# A nanobody against an OmpR/PhoB-type domain

A methionine sat in a loop near the start of the target chain, offering its flexible, nonpolar side chain to three aromatic residues of a nanobody. The target was a bacterial OmpR/PhoB-type domain-containing protein, and the rest of the site spread over helices and their adjoining loops. All structures and binding outcomes described here came from computation, and none was measured.

Target sequence: MSSPVFDPMNQTILSDGQRVQLTPKAFALLEQLRASTGQLVTKDNLLNSVWPHVCVGDAVLKNTIREIRRALQDDPRQPRFIETVHRRGLSLGQ

Starting nanobody: QVQLVESGGGLVQPGGSLRLSCAASGSLSGFFSVGWYRQAPGEQRESVASMINDRYPLYADSVKGRFTISRDNAKNTVALQMNSLKPEDTAVYYCHAVRYSDSSANYYWGQGTQVTVSS

Residues are numbered sequentially along each chain, with no antibody numbering scheme. At the outset, the binder's Y37, Y107 and W109 gathered around that methionine, M9. Binder F32 and Y100 met the helical stretch around target A28 and E31, while the CDR2 loop reached target Q32, R34, A35 and S49. Each variant was made from, and compared with, the best design so far, called the template.

## The helical face and the methionine loop

The first variant combined L58F in CDR2 with Y100E in CDR3, and its predicted binding was far weaker than the template's. No reliable pose emerged. Binder L58 had rested on target R34 and A35, while Y100 had lain against P24 and A28, with a hydrogen bond to E31 and a backbone-mediated one to K25. Replacing that ring with a carboxylate near E31 was a plausible cause, although L58F could not be cleared. The template stayed unchanged.

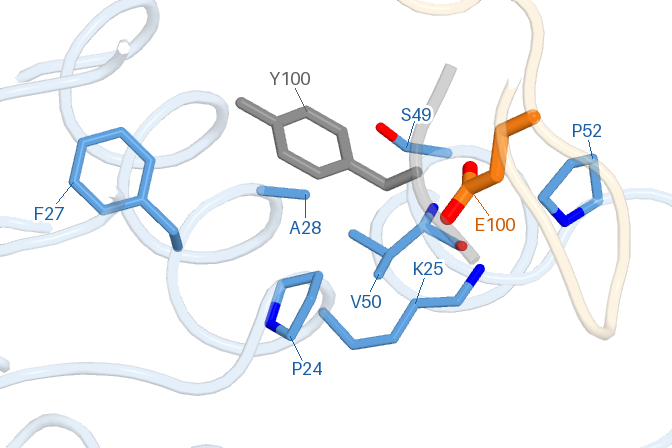
Y100E overlaid on the earlier pose near target P24, K25, F27 and A28, with the old side chain gray, the new one orange and target residues blue. In every panel, a dashed line is a polar contact in that particular model; the description keeps to bonds found in a majority of the models.

The edits L58Y and CDR3's Y107H raised predicted affinity. Both positions kept their partners: Y58 lay on target R34 and A35, and H107 touched M9 and hydrogen-bonded to the P8 backbone. Elsewhere, binder Y56 gained a hydrogen bond to target N45, and Y100 reached F27. The nanobody may have settled more closely, but this variant could not divide the credit. Both edits entered the template.

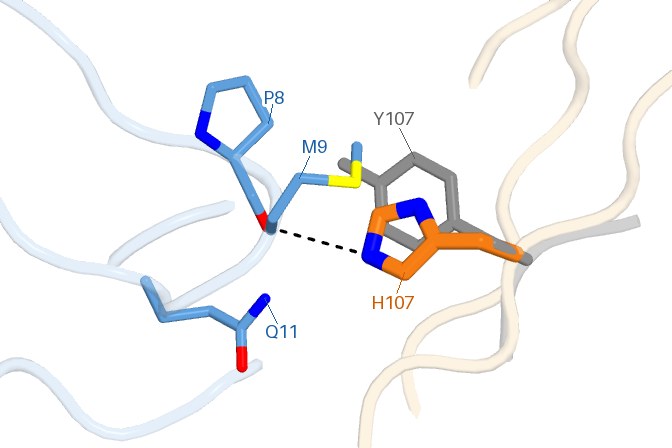
Y107H beside target P8, M9 and Q11.

Pairing I52H in CDR2 with H96W in CDR3 made the binder far less potent in the prediction, with no dependable pose. Binder I52 had nestled against target E31 and Q32, whereas H96 had only grazed M9. A polar ring may have suited the first space poorly, or tryptophan may have crowded the second. Neither edit was kept.

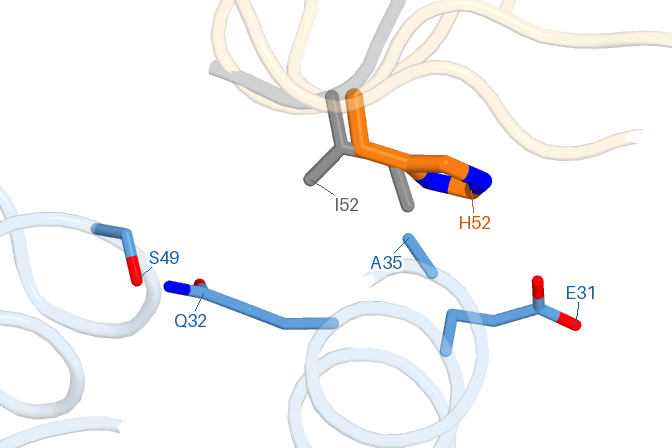
I52H among target E31, Q32, A35 and S49.

With F32E in CDR1 and S104D in CDR3, the complex was expected to be much less stable, and its geometry was uncertain. Binder F32 had covered target A28, E31, Q32 and S49, while S104 had scarcely reached P24. Glutamate probably gave up nonpolar packing and brought like charges together at E31, though the aspartate may also have contributed. Both were discarded.

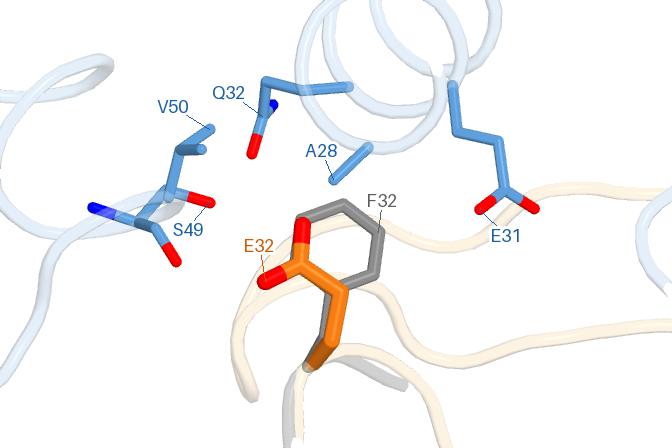
F32E overlaid on the earlier pose near target A28, E31, Q32 and S49.

## The rim of the site and the CDR2 contacts

In silico, the affinity of the S29Y variant improved over the template's. Serine at this CDR1 position had made no lasting contact, but tyrosine reached the target's loop residue H53, lying against it and forming a hydrogen bond. Binder Y56 also gained packing with target N45. The long aromatic side chain apparently bridged a gap that serine could not, and it was carried forward.

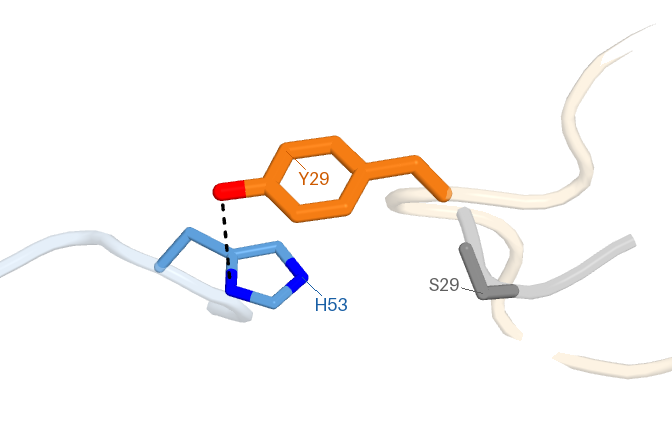
S29Y beside target H53.

Following Y56K in CDR2, the target was predicted to be bound less well. The tyrosine had leaned on target Q32 and N45 and hydrogen-bonded to the latter. Lysine instead found a hydrogen bond to Q39. Binder N53 also lost its bond to target S49, while A105 gained contact with Q11. A bond from a flexible chain seemed poor payment for leaving the helical surface, and Y56 remained.

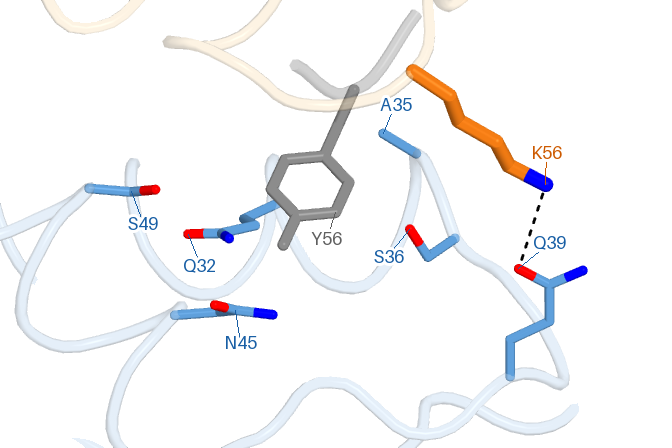
Y56K near target Q32, Q39 and N45.

The variant carrying S33A in CDR1 and D102E in CDR3 had computed binding on par with the template's. Position 33 made no regular contact in either form. Binder D102 had only brushed target P24, K25 and W51, whereas the longer glutamate settled against K25 and hydrogen-bonded to W51. An acid beside a lysine made chemical sense, yet the new contacts brought no clear net gain, and the pair was set aside.

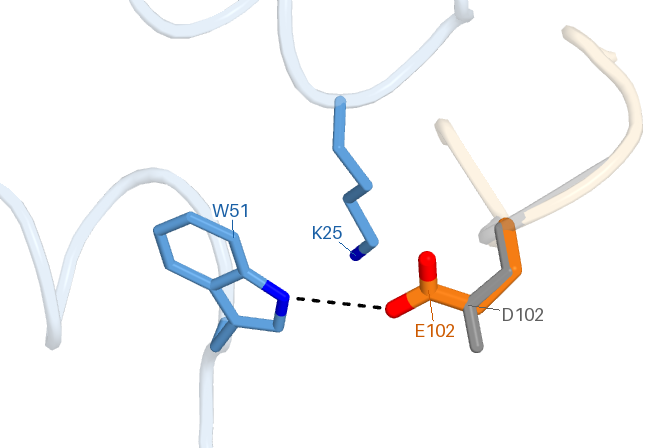
D102E with target K25 and W51.

Together, Y58N and H107Q sharply lowered predicted affinity. Binder N58 hardly reached target R34 and no longer covered A35. Q107 still touched M9, but lost its packing on P8 and moved its hydrogen bond from the backbone of P8 to that of M9. Other contacts shifted too, with gains and losses. Exchanging two rings for amides probably cost packing surface, although neither edit was isolated. The rings stayed.

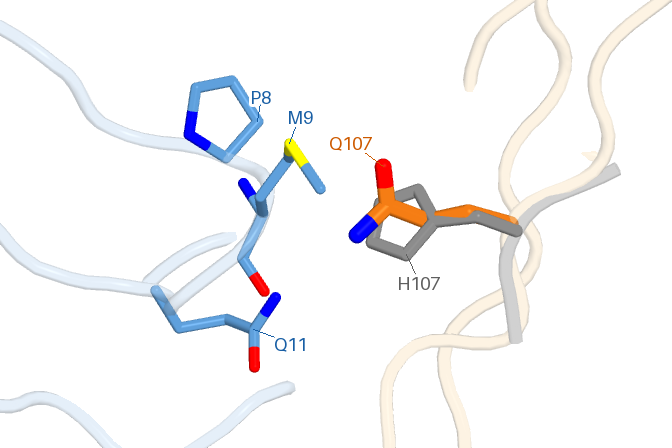
H107Q beside target P8, M9 and Q11.

Combining Y56T with D102E rendered the binder more potent in the model. Threonine gave up the tyrosine's contacts with target N45, but hydrogen-bonded to Q32 and fitted against A35. E102 again engaged K25 and W51, and binder N53 lost its bond to S49. Since D102E had brought no clear gain alongside S33A, threonine was the likelier contributor, though it was never tried alone. Unlike lysine, its short, branched side chain stayed close to the helix. Both edits joined the template.

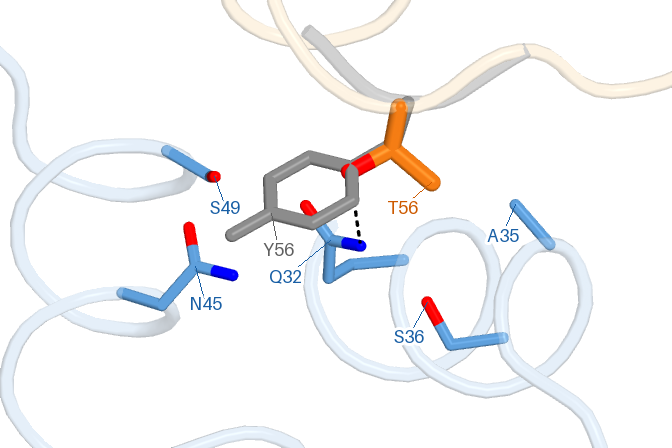
Y56T near target Q32, A35 and N45.

With R55T in CDR2, the complex was expected to be about as stable as before. Binder R55 had hydrogen-bonded to target N45, and threonine made no consistent contact. That bond apparently added little, as is common where water competes for the same polar groups. The template retained arginine.

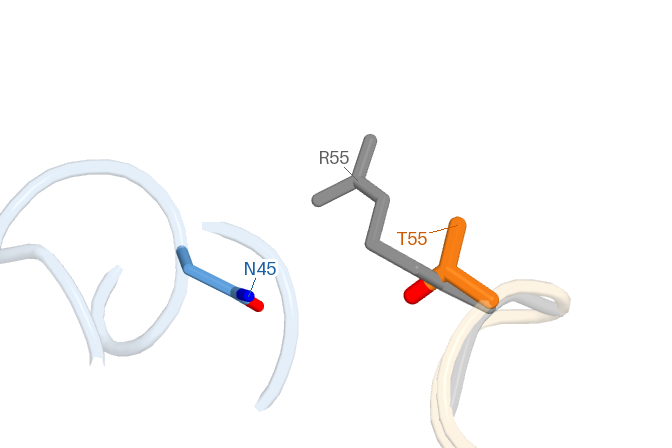
R55T near target N45.

## The ring-bearing positions of the three loops

The computed affinity of the Y29I variant declined relative to the template's. Binder Y29 had rested on target H53, but isoleucine found no steady partner. Binder N53 gained hydrogen bonds to target S49, while the F32 contact with S49 and the R55 bond to N45 disappeared. Nonpolar character alone seemed insufficient without the tyrosine's reach and flat face, so Y29 stayed.

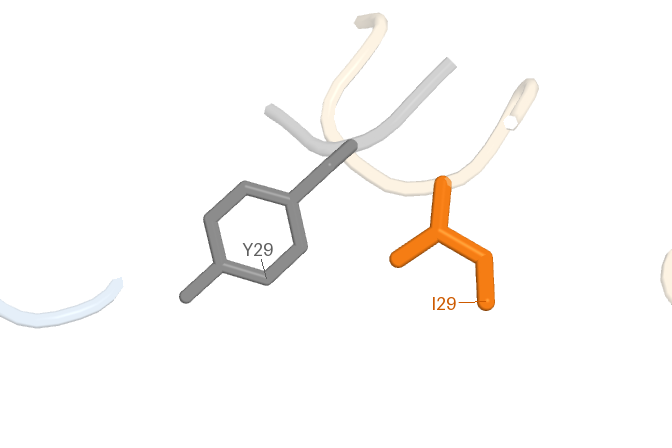
Y29I, with the old binder overlaid on the new pose and no target residue near enough to draw.

After Y29R and CDR2's P57K, the target was predicted to be bound worse. Arginine did not hold on to target H53, and position 57 merely skimmed A35 before and after. Binder N53 and H107 gained hydrogen bonds to target S49 and Q11, respectively, while Y58 lost one that it had by then formed with R34. Length without a ring appeared inadequate at position 29, although removing the proline may also have loosened CDR2. Neither edit was adopted.

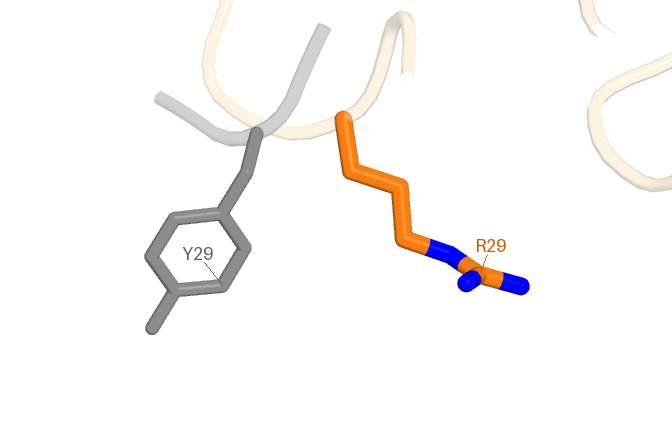
Y29R, with the old binder overlaid on the new pose and no target residue within drawing range.

For the reversion Y58L, modelled binding was far weaker than the template's. Leucine still lay on target R34 and A35 but could not hydrogen-bond to the arginine. The contacts of binder F32 with target S49 and of R55 with N45 also lapsed. This single edit showed the tyrosine's value in the template, probably as both a broad surface and a hydroxyl partner for R34. Y58 was retained.

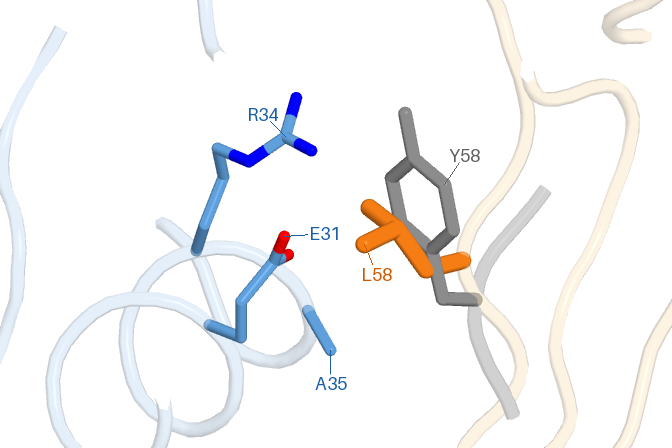
Y58L beside target E31, R34 and A35.

Another reversion, H107Y, lowered predicted affinity. Both rings touched target P8 and M9 and hydrogen-bonded to the P8 backbone, so the contacts did not explain the difference. The smaller histidine may simply have fitted the loop more comfortably, and it stayed in the template.

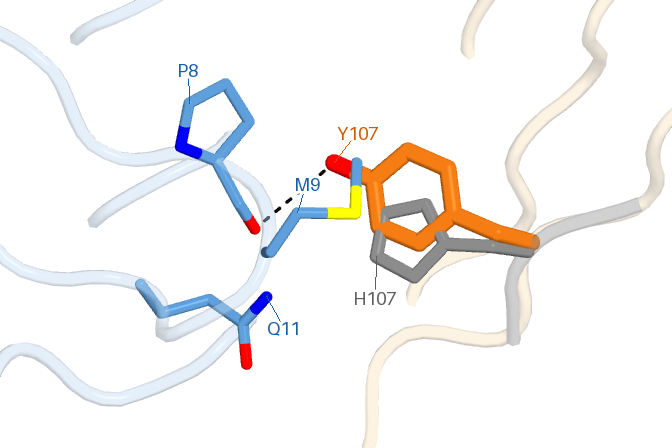
H107Y beside target P8, M9 and Q11.

The CDR1 pair G30L and F32G left the binder far less potent by prediction, and no trustworthy pose was found. Binder G30 had lightly touched target P52 and H53, while F32 had covered A28, E31 and S49. Deleting the ring probably left a gap, and leucine may have strained a loop that relied on glycine's flexibility. The pair was dropped.

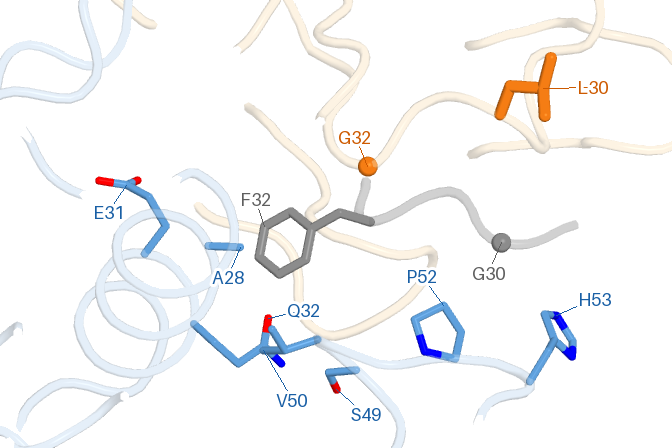
F32G and G30L near target A28, E31, S49, P52 and H53.

With F32R and CDR3's S103L, the complex was expected to be much less stable, again without a well-defined pose. Binder S103 had made only marginal contact with target P24. Arginine might in principle have paired with E31, but probably could not replace the phenyl ring over A28 and S49. All three variants lacking F32 fared badly, though each carried a second edit. The template was left as it stood.

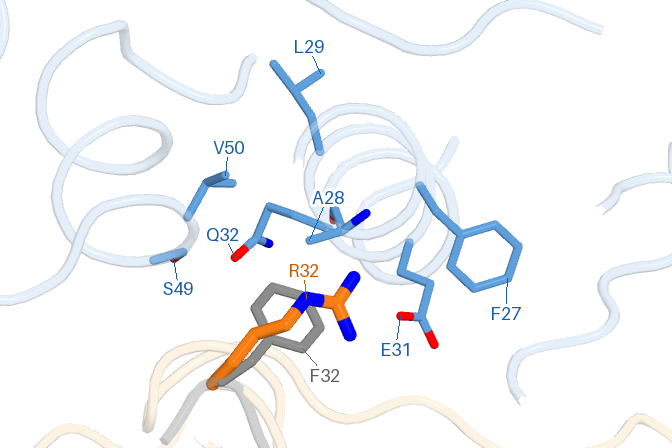
F32R overlaid on the earlier pose near target A28, E31, Q32 and S49.

## The interface as a whole

The best design carried S29Y, Y56T, L58Y, D102E and Y107H. Its predicted binding was far stronger than that of the starting nanobody, and its interface was modelled with confidence.

Final nanobody: QVQLVESGGGLVQPGGSLRLSCAASGSLYGFFSVGWYRQAPGEQRESVASMINDRTPYYADSVKGRFTISRDNAKNTVALQMNSLKPEDTAVYYCHAVRYSESSANHYWGQGTQVTVSS

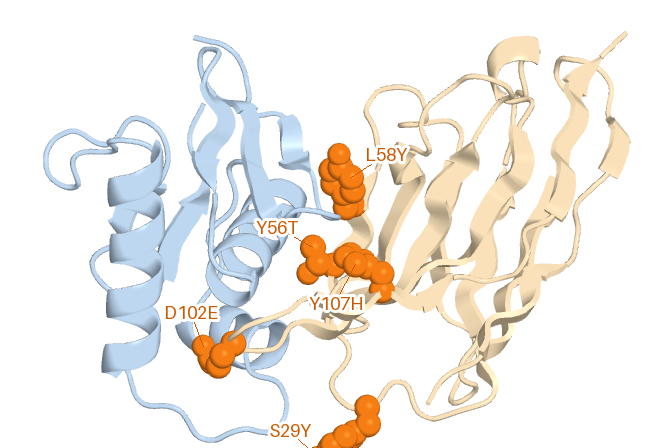
The final complex, with the target pale blue, the binder pale orange and side chains that differ from the start as orange spheres.

The predictions favored rings at several separate patches. Single edits gave the firmest support to binder Y58 against target R34 and A35, Y29 against H53, and H107 against P8 and M9, where framework residues Y37 and W109 completed the contact with the methionine. Paired edits suggested keeping aromatic F32 and Y100 over target A28 and E31, with nonpolar I52 beside Q32. A small, hydroxyl-bearing T56 suited target Q32 and A35, and E102 was compatible with K25 and W51, whereas the bond from R55 to N45 appeared dispensable.

The predictions disfavored leucine at binder position 58, isoleucine at 29, tyrosine at 107 and lysine at 56. Less directly, they argued against replacing the rings at 29, 32, 58, 100 and 107 with charged, amide or minimal side chains. Above all, they favored side chains that lay closely against this surface, with hydrogen bonds supplementing that fit.